Fitting a Minibinder to a Helical Surface

The helical face of this target poses a mixed chemical problem: greasy side chains that are best shielded from water lie among charged and polar groups that need partners or solvent. The target is a bAvd-like domain-containing protein from Clostridium sp. CAG:245_30_32, and the binder is a 77-residue minibinder with two helices. All structures and binding effects here are computed, and only experiments could confirm them.

Target sequence: MPRTEKFNIGNEFKSVMYKTLENILYINKVEISKRMYYLNLIDALLSTQRVMLRLMVKNRWIDEKKFRVSMEMLYEIGKILGGLIKQYAKNNKK

Starting binder: MSDKEFKELFKFNLKVKKLLKELAKAWNEEIAFEQLIDKNDENVDIPIIKIKKRIKIVQKRVKETEKELEKFEKKLQ

Structure prediction before any mutation:
Amino acid sequence: MPRTEKFNIGNEFKSVMYKTLENILYINKVEISKRMYYLNLIDALLSTQRVMLRLMVKNRWIDEKKFRVSMEMLYEIGKILGGLIKQYAKNNKK
Amino acid sequence: MSDKEFKELFKFNLKVKKLLKELAKAWNEEIAFEQLIDKNDENVDIPIIKIKKRIKIVQKRVKETEKELEKFEKKLQ
Repeated sequence: MPRTEKFNIGNEFKSVMYKTLENILYINKVEISKRMYYLNLIDALLSTQRVMLRLMVKNRWIDEKKFRVSMEMLYEIGKILGGLIKQYAKNNKK
Repeated sequence: MSDKEFKELFKFNLKVKKLLKELAKAWNEEIAFEQLIDKNDENVDIPIIKIKKRIKIVQKRVKETEKELEKFEKKLQ
């Protein structure tokens, strides 16, 4: 089953990345009151990507360099997303 | 995962990062614009022009991303 899990995680990672982009697109199309829902989905998808990367490096499906550069990228995305979530939460309280 | 597959996925996340940065800028400018209108602001000339330009840039990039997403959805099916 290890080869099947490697294939499944790789396909799941691609799916998570495409869903992340899809949810970003929806934010621009929905009214302000609904944007927090999609921001939270994107945040969950980023967390899923982090978990998948940790599994990939643990099983040596990616090397440490690929793992580090990917985690740094997700950290930068997470900071931007965190700022959006905070800004939306502040405005939504009014 | 092959090196080619990894590079493609990394490039995709780089696009996600760039889109989120542009969205954050547009969102900040959109909120500032709405607040200026609500408060009957006396000095809106320069901020309004900058906000309108930023919104147009984000709208254009969103449309480009929609086309790429449609391509990916077809490949997934």

Each round mutates the template, meaning the best binder so far. Mutations always refer to the binder.

Round 1. Problem: Is the Leu9Phe, Phe72Tyr variant predicted to bind more tightly or more loosely than the template? Solution: More loosely. Leu9, in the first helix, rests against target Phe13, Lys14 and Met17, while Phe72, in the second, meets target Tyr18. The variant has no reliable pose, so crowding by the new ring at position 9 is only a guess.

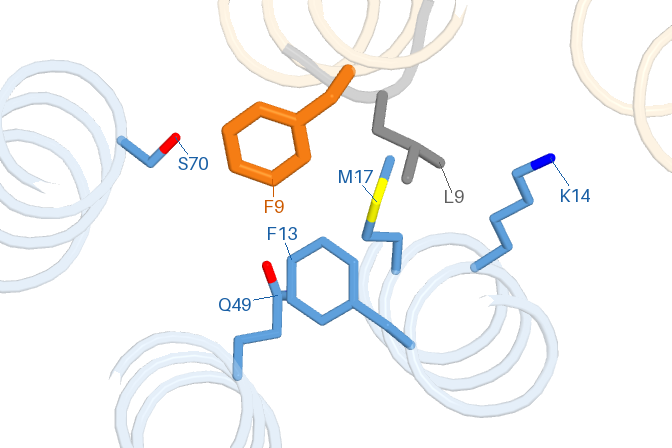
Leu9Phe near target Phe13, Lys14 and Met17, with the old side chain gray, the new one orange and target residues blue. The close-ups each come from a single predicted structure, whose polar contacts are dashed; the text goes by what most predictions agree on, which may be fewer bonds.

Round 2. Problem: How would Leu23Gln with Leu76Ile change modelled engagement with the target? Solution: It weakens. Leu23 only grazes target Ile27 and Asn28, and Leu76 lies on target Tyr18. Glutamine adds polarity and isoleucine branches nearer the backbone, but the complex is too uncertain to implicate either.

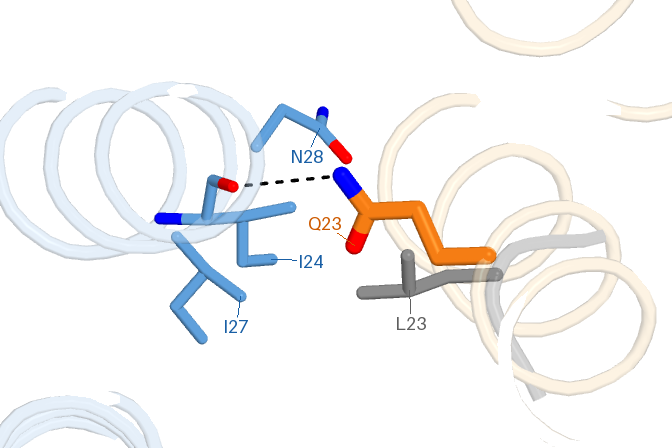
Leu23Gln beside target Ile24, Ile27 and Asn28.

Round 3. Problem: After Asp3Arg, Glu5Asp and Leu76Thr, is the binder expected to attach better? Solution: No, less well. Asp3 and Glu5 form salt bridges with target Lys66 and Lys14. Reversing one charge, shortening the other and shrinking the cover on target Tyr18 could each hurt, although no dependable pose shows this.

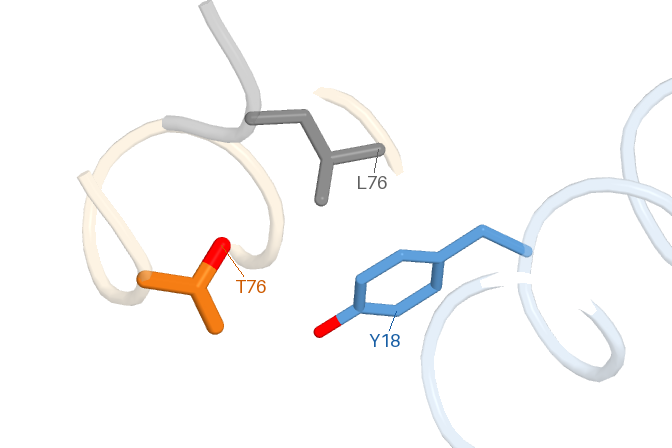
Leu76Thr near target Tyr18, laid onto the template's pose.

Round 4. Problem: Which way does predicted affinity move with Leu19Ala, Asn28His and Glu30Asp? Solution: Downward. In the template, Leu19 touches target Ile24, Asn28 hydrogen-bonds to target Gln87, and Glu30 pairs with target Arg35. Alanine and aspartate may lack the reach, but the variant's placement is unresolved.

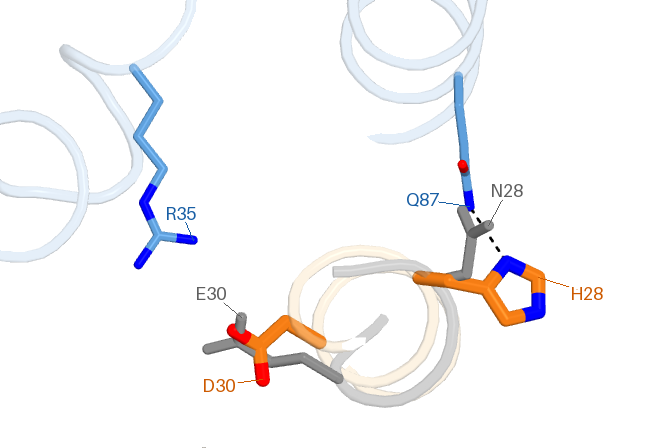
Glu30Asp and Asn28His with target Arg35 and Gln87.

Round 5. Problem: Do Phe12Arg, Leu19Ile and Glu66Asn tighten or loosen computed binding? Solution: They loosen it. Phe12 covers target Met17, Tyr18 and Leu21, Leu19 meets target Ile24, and Glu66 touches target Leu25 while pairing with Lys29. No clear pose emerges. Charge on a greasy patch and the loss of an ion-pairing acid are plausible costs.

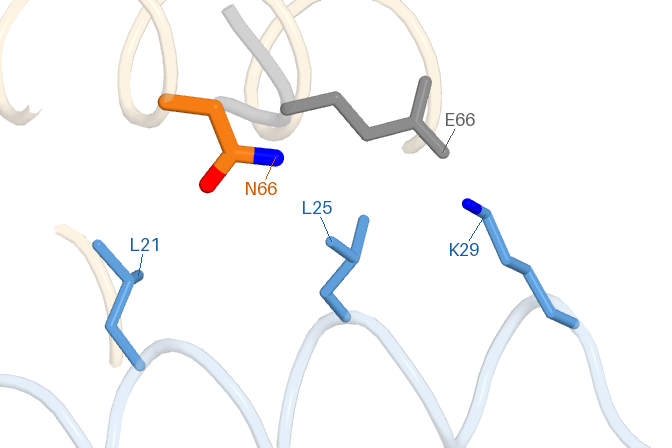
Glu66Asn near target Leu21, Leu25 and Lys29, laid onto the template's pose.

Round 6. Problem: Evaluate Phe6Ser, Leu14Lys and Val16Phe: better, worse or equivalent? Solution: A worse predicted binder. Phe6 leans on target Lys66, Leu14 on target Met73, and Val16 sits among target Leu21, Ile24 and Ile77. Serine might leave a gap and phenylalanine might overfill its site, but the docking is too doubtful to tell.

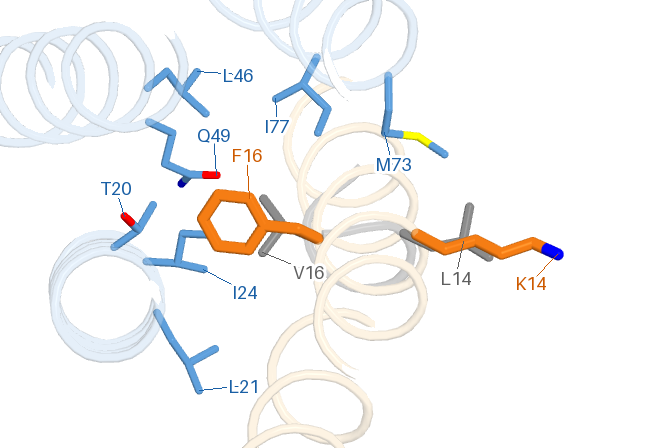
Val16Phe and Leu14Lys near target Leu21, Ile24, Met73 and Ile77.

Round 7. Problem: Is the Asn13Gln, Val16Ile, Trp27Phe variant a tighter or looser binder in the model? Solution: Tighter, and it becomes the template. Position 13 trades a hydrogen bond with target Gln49 for bonds to the side chain and backbone of target Ser70, probably helped by glutamine's length. Ile16 contacts target Thr20 and Ile77. Phe27 keeps tryptophan's contacts with target Arg35, Leu84 and Tyr88, losing Gln87. The credit cannot be divided.

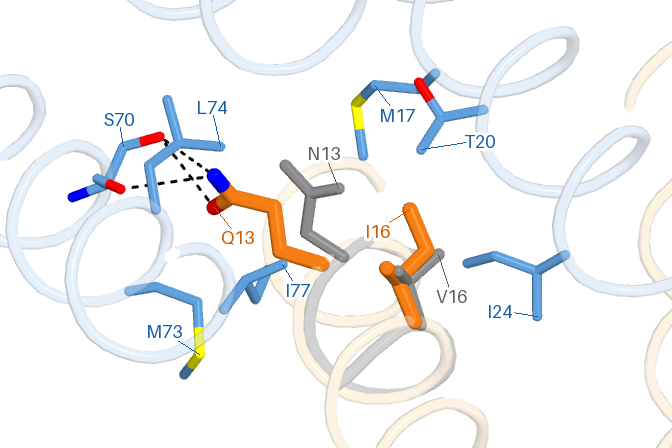
Asn13Gln and Val16Ile with target Thr20, Ser70, Met73 and Ile77.

Round 8. Problem: What do Phe6Met, Leu9Thr and Phe72Tyr do to predicted engagement? Solution: They weaken it greatly, leaving no trustworthy pose. In the template, Phe6 lies against target Lys66 and Ser70, Leu9 against target Phe13 and Met17, and Phe72 against target Lys14. Small, polar threonine may cover its patch poorly, though it shares suspicion with the other two.

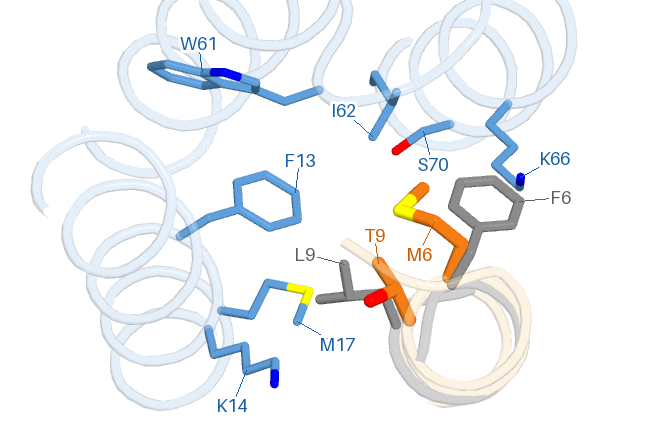
Phe6Met and Leu9Thr near target Phe13, Met17, Lys66 and Ser70.

Round 9. Problem: Does the modelled binder attach better after Lys17His, Glu66Ile and Leu69Phe? Solution: Yes, and all three carry forward, with a shift in pose. Position 17 gives up its salt bridge to target Glu76 and hydrogen-bonds to target Gln49. Ile66 settles on target Leu21 and Leu25, where glutamate had made little contact. Phe69 spans target Lys14, Met17 and Tyr18, whereas leucine met Tyr18 and Leu21. Fuller nonpolar coverage by the second helix may explain the gain.

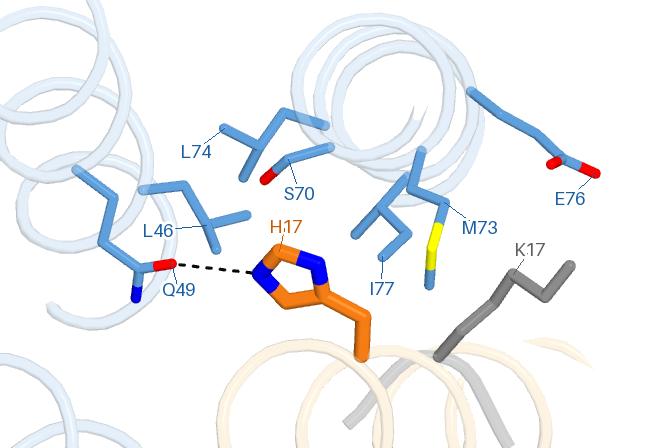
Lys17His among target Gln49, Met73, Leu74, Glu76 and Ile77.

Round 10. Problem: In which direction do Glu30Ala and Gln59Leu move computed affinity? Solution: Sharply downward. Leu59 adds target Leu25 to glutamine's contact with target Asn28. However, Ala30 cannot form the salt bridge to target Arg35, and binder Phe27 also loses that arginine. The lost pairing is a likely cause, though it is not tested alone.

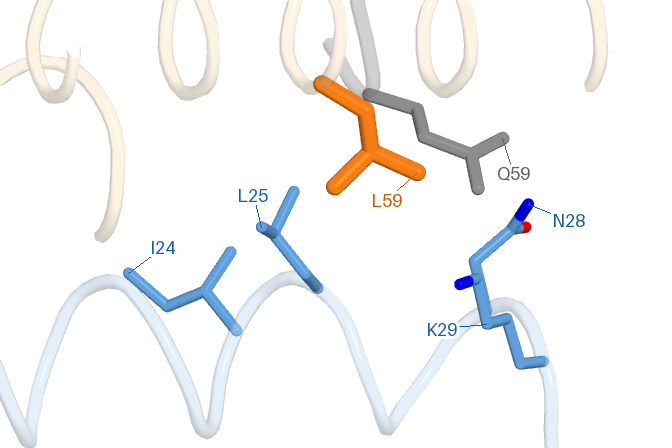
Gln59Leu near target Leu25, Asn28 and Lys29.

Round 11. Problem: Is binding expected to be tighter or looser with Leu14Tyr, Ile31Pro and Phe69Asn? Solution: Far looser, with no convincing placement. Leu14 contacts target Met73, Ile31 meets target Gln87 and Tyr88, and Phe69 covers target Lys14, Met17 and Tyr18. Proline may distort the first helix, and asparagine offers little of the ring's nonpolar surface.

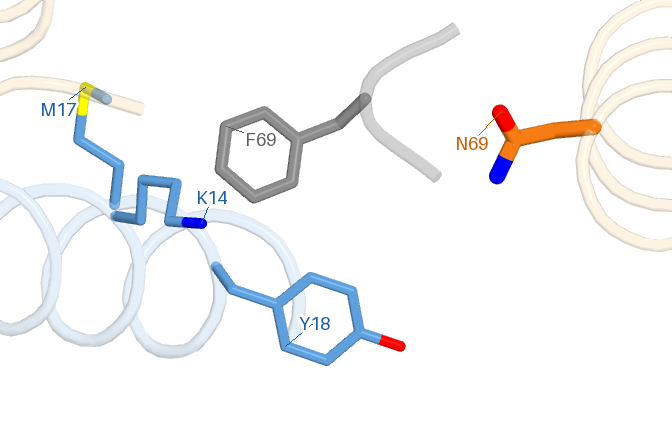
Phe69Asn near target Lys14, Met17 and Tyr18, laid onto the template's pose.

Round 12. Problem: Do Leu14Lys and Gln59Arg make a better, worse or equivalent binder? Solution: A better one by prediction, and both are kept. Position 14 still touches target Met73, and position 59 still touches target Asn28. Binder Phe10 gains target Met56, but the contacts hardly explain the improvement. Leu14Lys also appears in round 6, showing that a losing combination need not condemn each member.

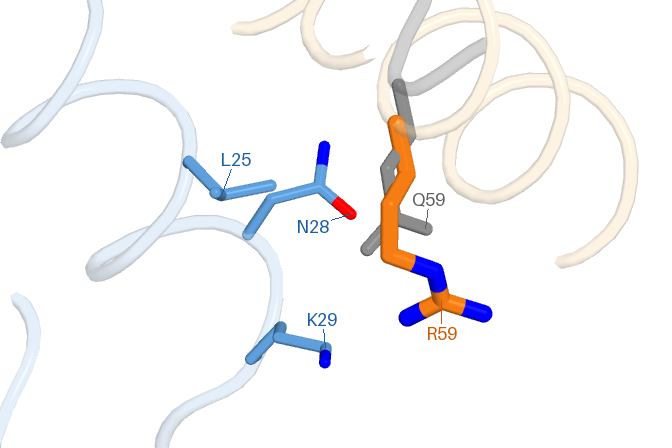
Gln59Arg near target Leu25, Asn28 and Lys29.

Round 13. Problem: Relative to the template, is the His17Leu, Leu19Val, Leu23Lys variant predicted to be tighter or looser? Solution: Much looser. Val19 now touches target Leu21, and Lys23 hydrogen-bonds to target Asn28, both from previously marginal positions. Yet Leu17 lacks histidine's bond to target Gln49, binder Arg59 leaves target Asn28, and binder Asp3 loses target Lys6. The new contacts apparently fail to repay these losses.

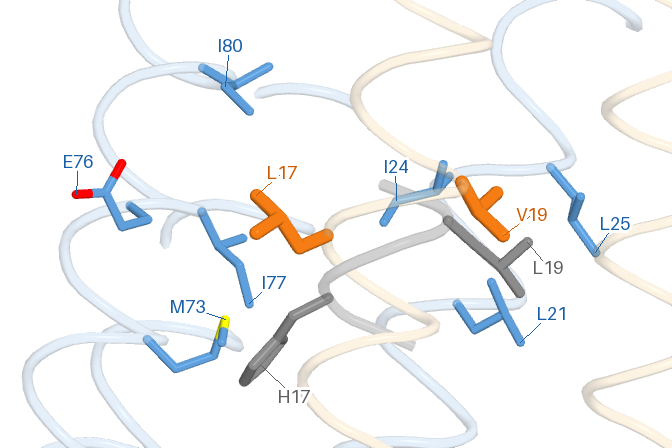
His17Leu and Leu19Val with target Leu21, Met73, Glu76 and Ile77.

Round 14. Problem: How does computed engagement respond to Ile31Thr, Glu34Gln and Val58Lys? Solution: It weakens. Thr31 keeps isoleucine's contact with target Tyr88 and adds a hydrogen bond to it, while neither Gln34 nor Lys58 holds a lasting contact. Binder Ile16 loses target Thr20, and binder Gln13 loses a bond to target Gln49. The cause remains unclear.

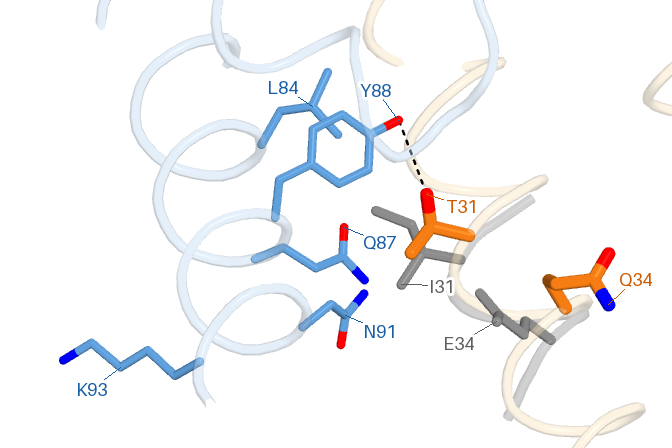
Ile31Thr and Glu34Gln near target Gln87, Tyr88 and Asn91.

Round 15. Problem: After Leu9Glu and Phe27Ile, is attachment predicted to improve? Solution: No, it is far poorer, and the pose is undetermined. Glutamate puts a charge where Leu9 meets target Phe13 and Lys14. Isoleucine removes the flat ring that lies against target Ile27, Arg35 and Leu84. Either could undermine packing.

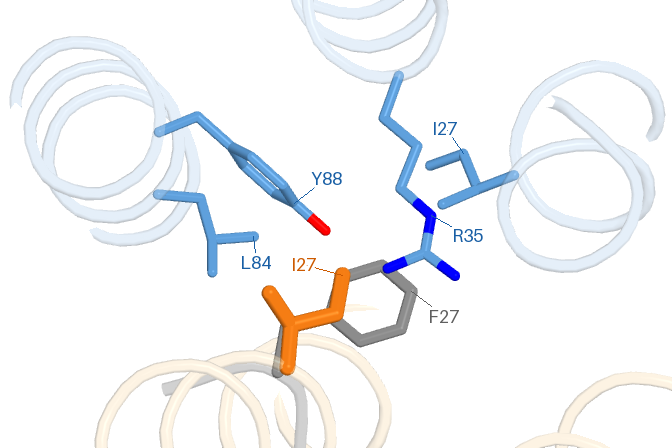
Phe27Ile near target Ile27, Arg35, Leu84 and Tyr88.

Round 16. Problem: Where does modelled affinity go with Arg59Trp? Solution: Downward. Tryptophan extends arginine's contact with target Asn28 to Leu25 and Lys29, while binder Glu70 loses target Tyr18. This lone mutation shows that touching more residues need not help. A flexible polar side chain may suit this spot better than a rigid ring.

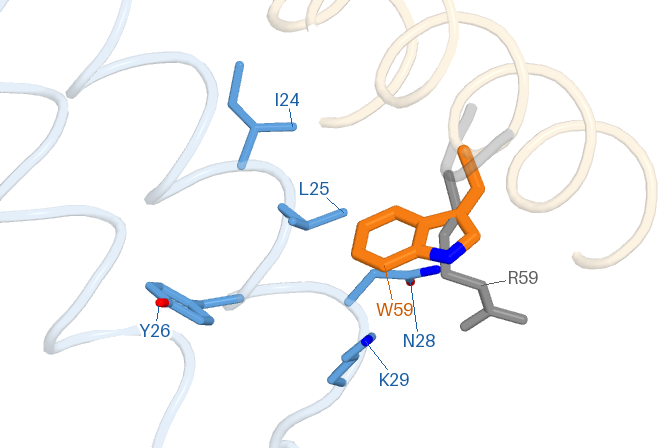
Arg59Trp against target Leu25, Asn28 and Lys29.

Round 17. Problem: With Phe6Leu, Leu9Tyr and Leu23Arg, is the binder expected to hold more tightly or more loosely? Solution: Much more loosely. Phe6 now nestles against target Lys6, Gly10, Met56 and Trp61, Leu9 meets target Phe13 and Lys14, and Leu23 is peripheral. Resizing both neighbors may spoil their fit, but no credible pose is available to check.

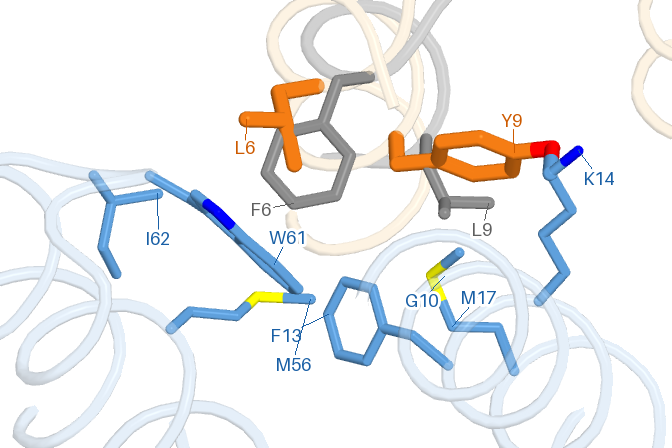
Leu9Tyr and Phe6Leu near target Gly10, Phe13, Met56 and Trp61.

Round 18. Problem: Evaluate Val62Thr: is it better, worse or equivalent? Solution: A better predicted binder, and the new template. Threonine, similar to valine in shape, keeps target Ile24 and Leu25 and adds Leu21. No hydrogen bond from its hydroxyl appears, and binder Gln13 loses one to target Gln49. The gain belongs to this mutation, perhaps through subtly improved seating.

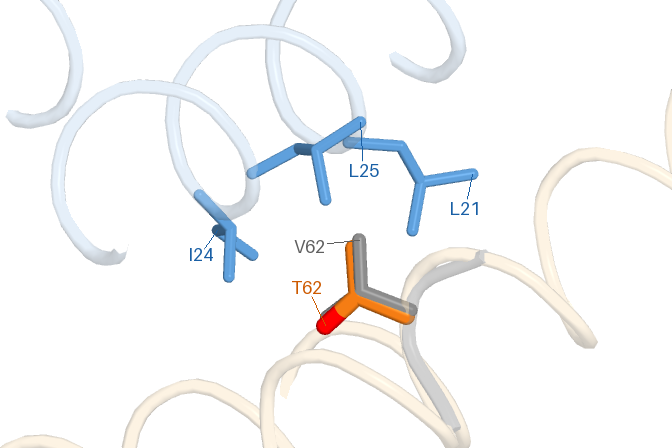
Val62Thr against target Leu21, Ile24 and Leu25.

Round 19. Problem: Is the Phe10Tyr, Ile55Leu, Glu73Gln variant computed to be tighter or looser? Solution: Tighter, and it is adopted. The ring at position 10 moves from a site including target Phe13, Leu53 and Ile62 onto Val69 and Met73, perhaps to accommodate its hydroxyl. Leu55 turns a glancing contact with target Asn28 into packing and a backbone hydrogen bond. Gln73 forfeits a salt bridge to target Lys14, while binder Asp3 switches from target Lys6 back to Lys66. No single cause is isolated.

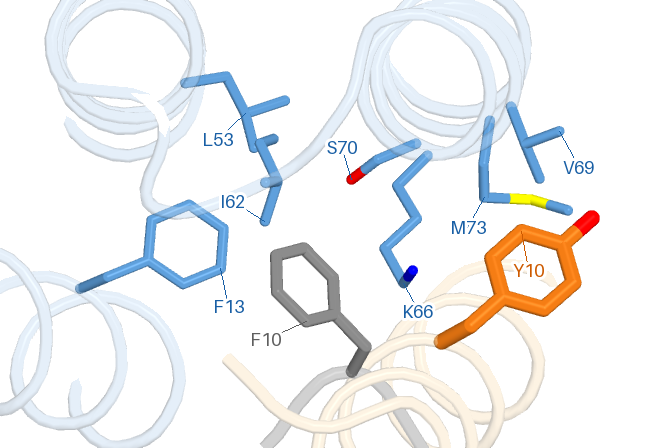
Phe10Tyr near target Phe13, Ile62, Val69 and Met73.

The round 19 design is the overall best, with a confidently modelled interface and predicted binding far better than at the start.

Final binder: MSDKEFKELYKFQKKIHKLLKELAKAFNEEIAFEQLIDKNDENVDIPIIKIKKRLKIVRKRTKETIKEFEKFQKKLQ

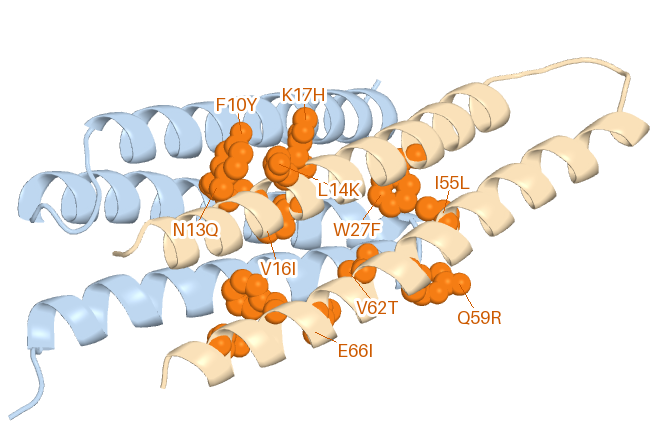
The final complex, with the target pale blue, the binder pale orange and side chains that differ from the start as orange spheres.

The predictions favor a long nonpolar interface supported by polar pairings, though most evidence comes from combined mutations. On the first helix, they favor an aromatic at position 6, leucine at 9 against target Phe13 and Met17, and tyrosine at 10 over target Val69 and Met73. Gln13 bonds to target Ser70, medium-sized Ile16 fits against target Thr20 and Leu21, and His17 lies on target Met73 and Ile77. A ring at 27 covers target Leu84 and Tyr88. Acids at 3, 5 and 30 pair with target Lys66, Lys14 and Arg35.

On the second helix, the predictions favor Leu55 and flexible Arg59 beside target Asn28, compact Thr62 on target Ile24 and Leu25, and hydrophobic Ile66 and Phe69 across target Met17, Tyr18, Leu21 and Leu25.

They disfavor tryptophan at 59 and, less certainly, replacing Phe6 or Leu9, shortening or removing the acid at 30, losing the rings at 27 or 69, and placing proline in the first helix.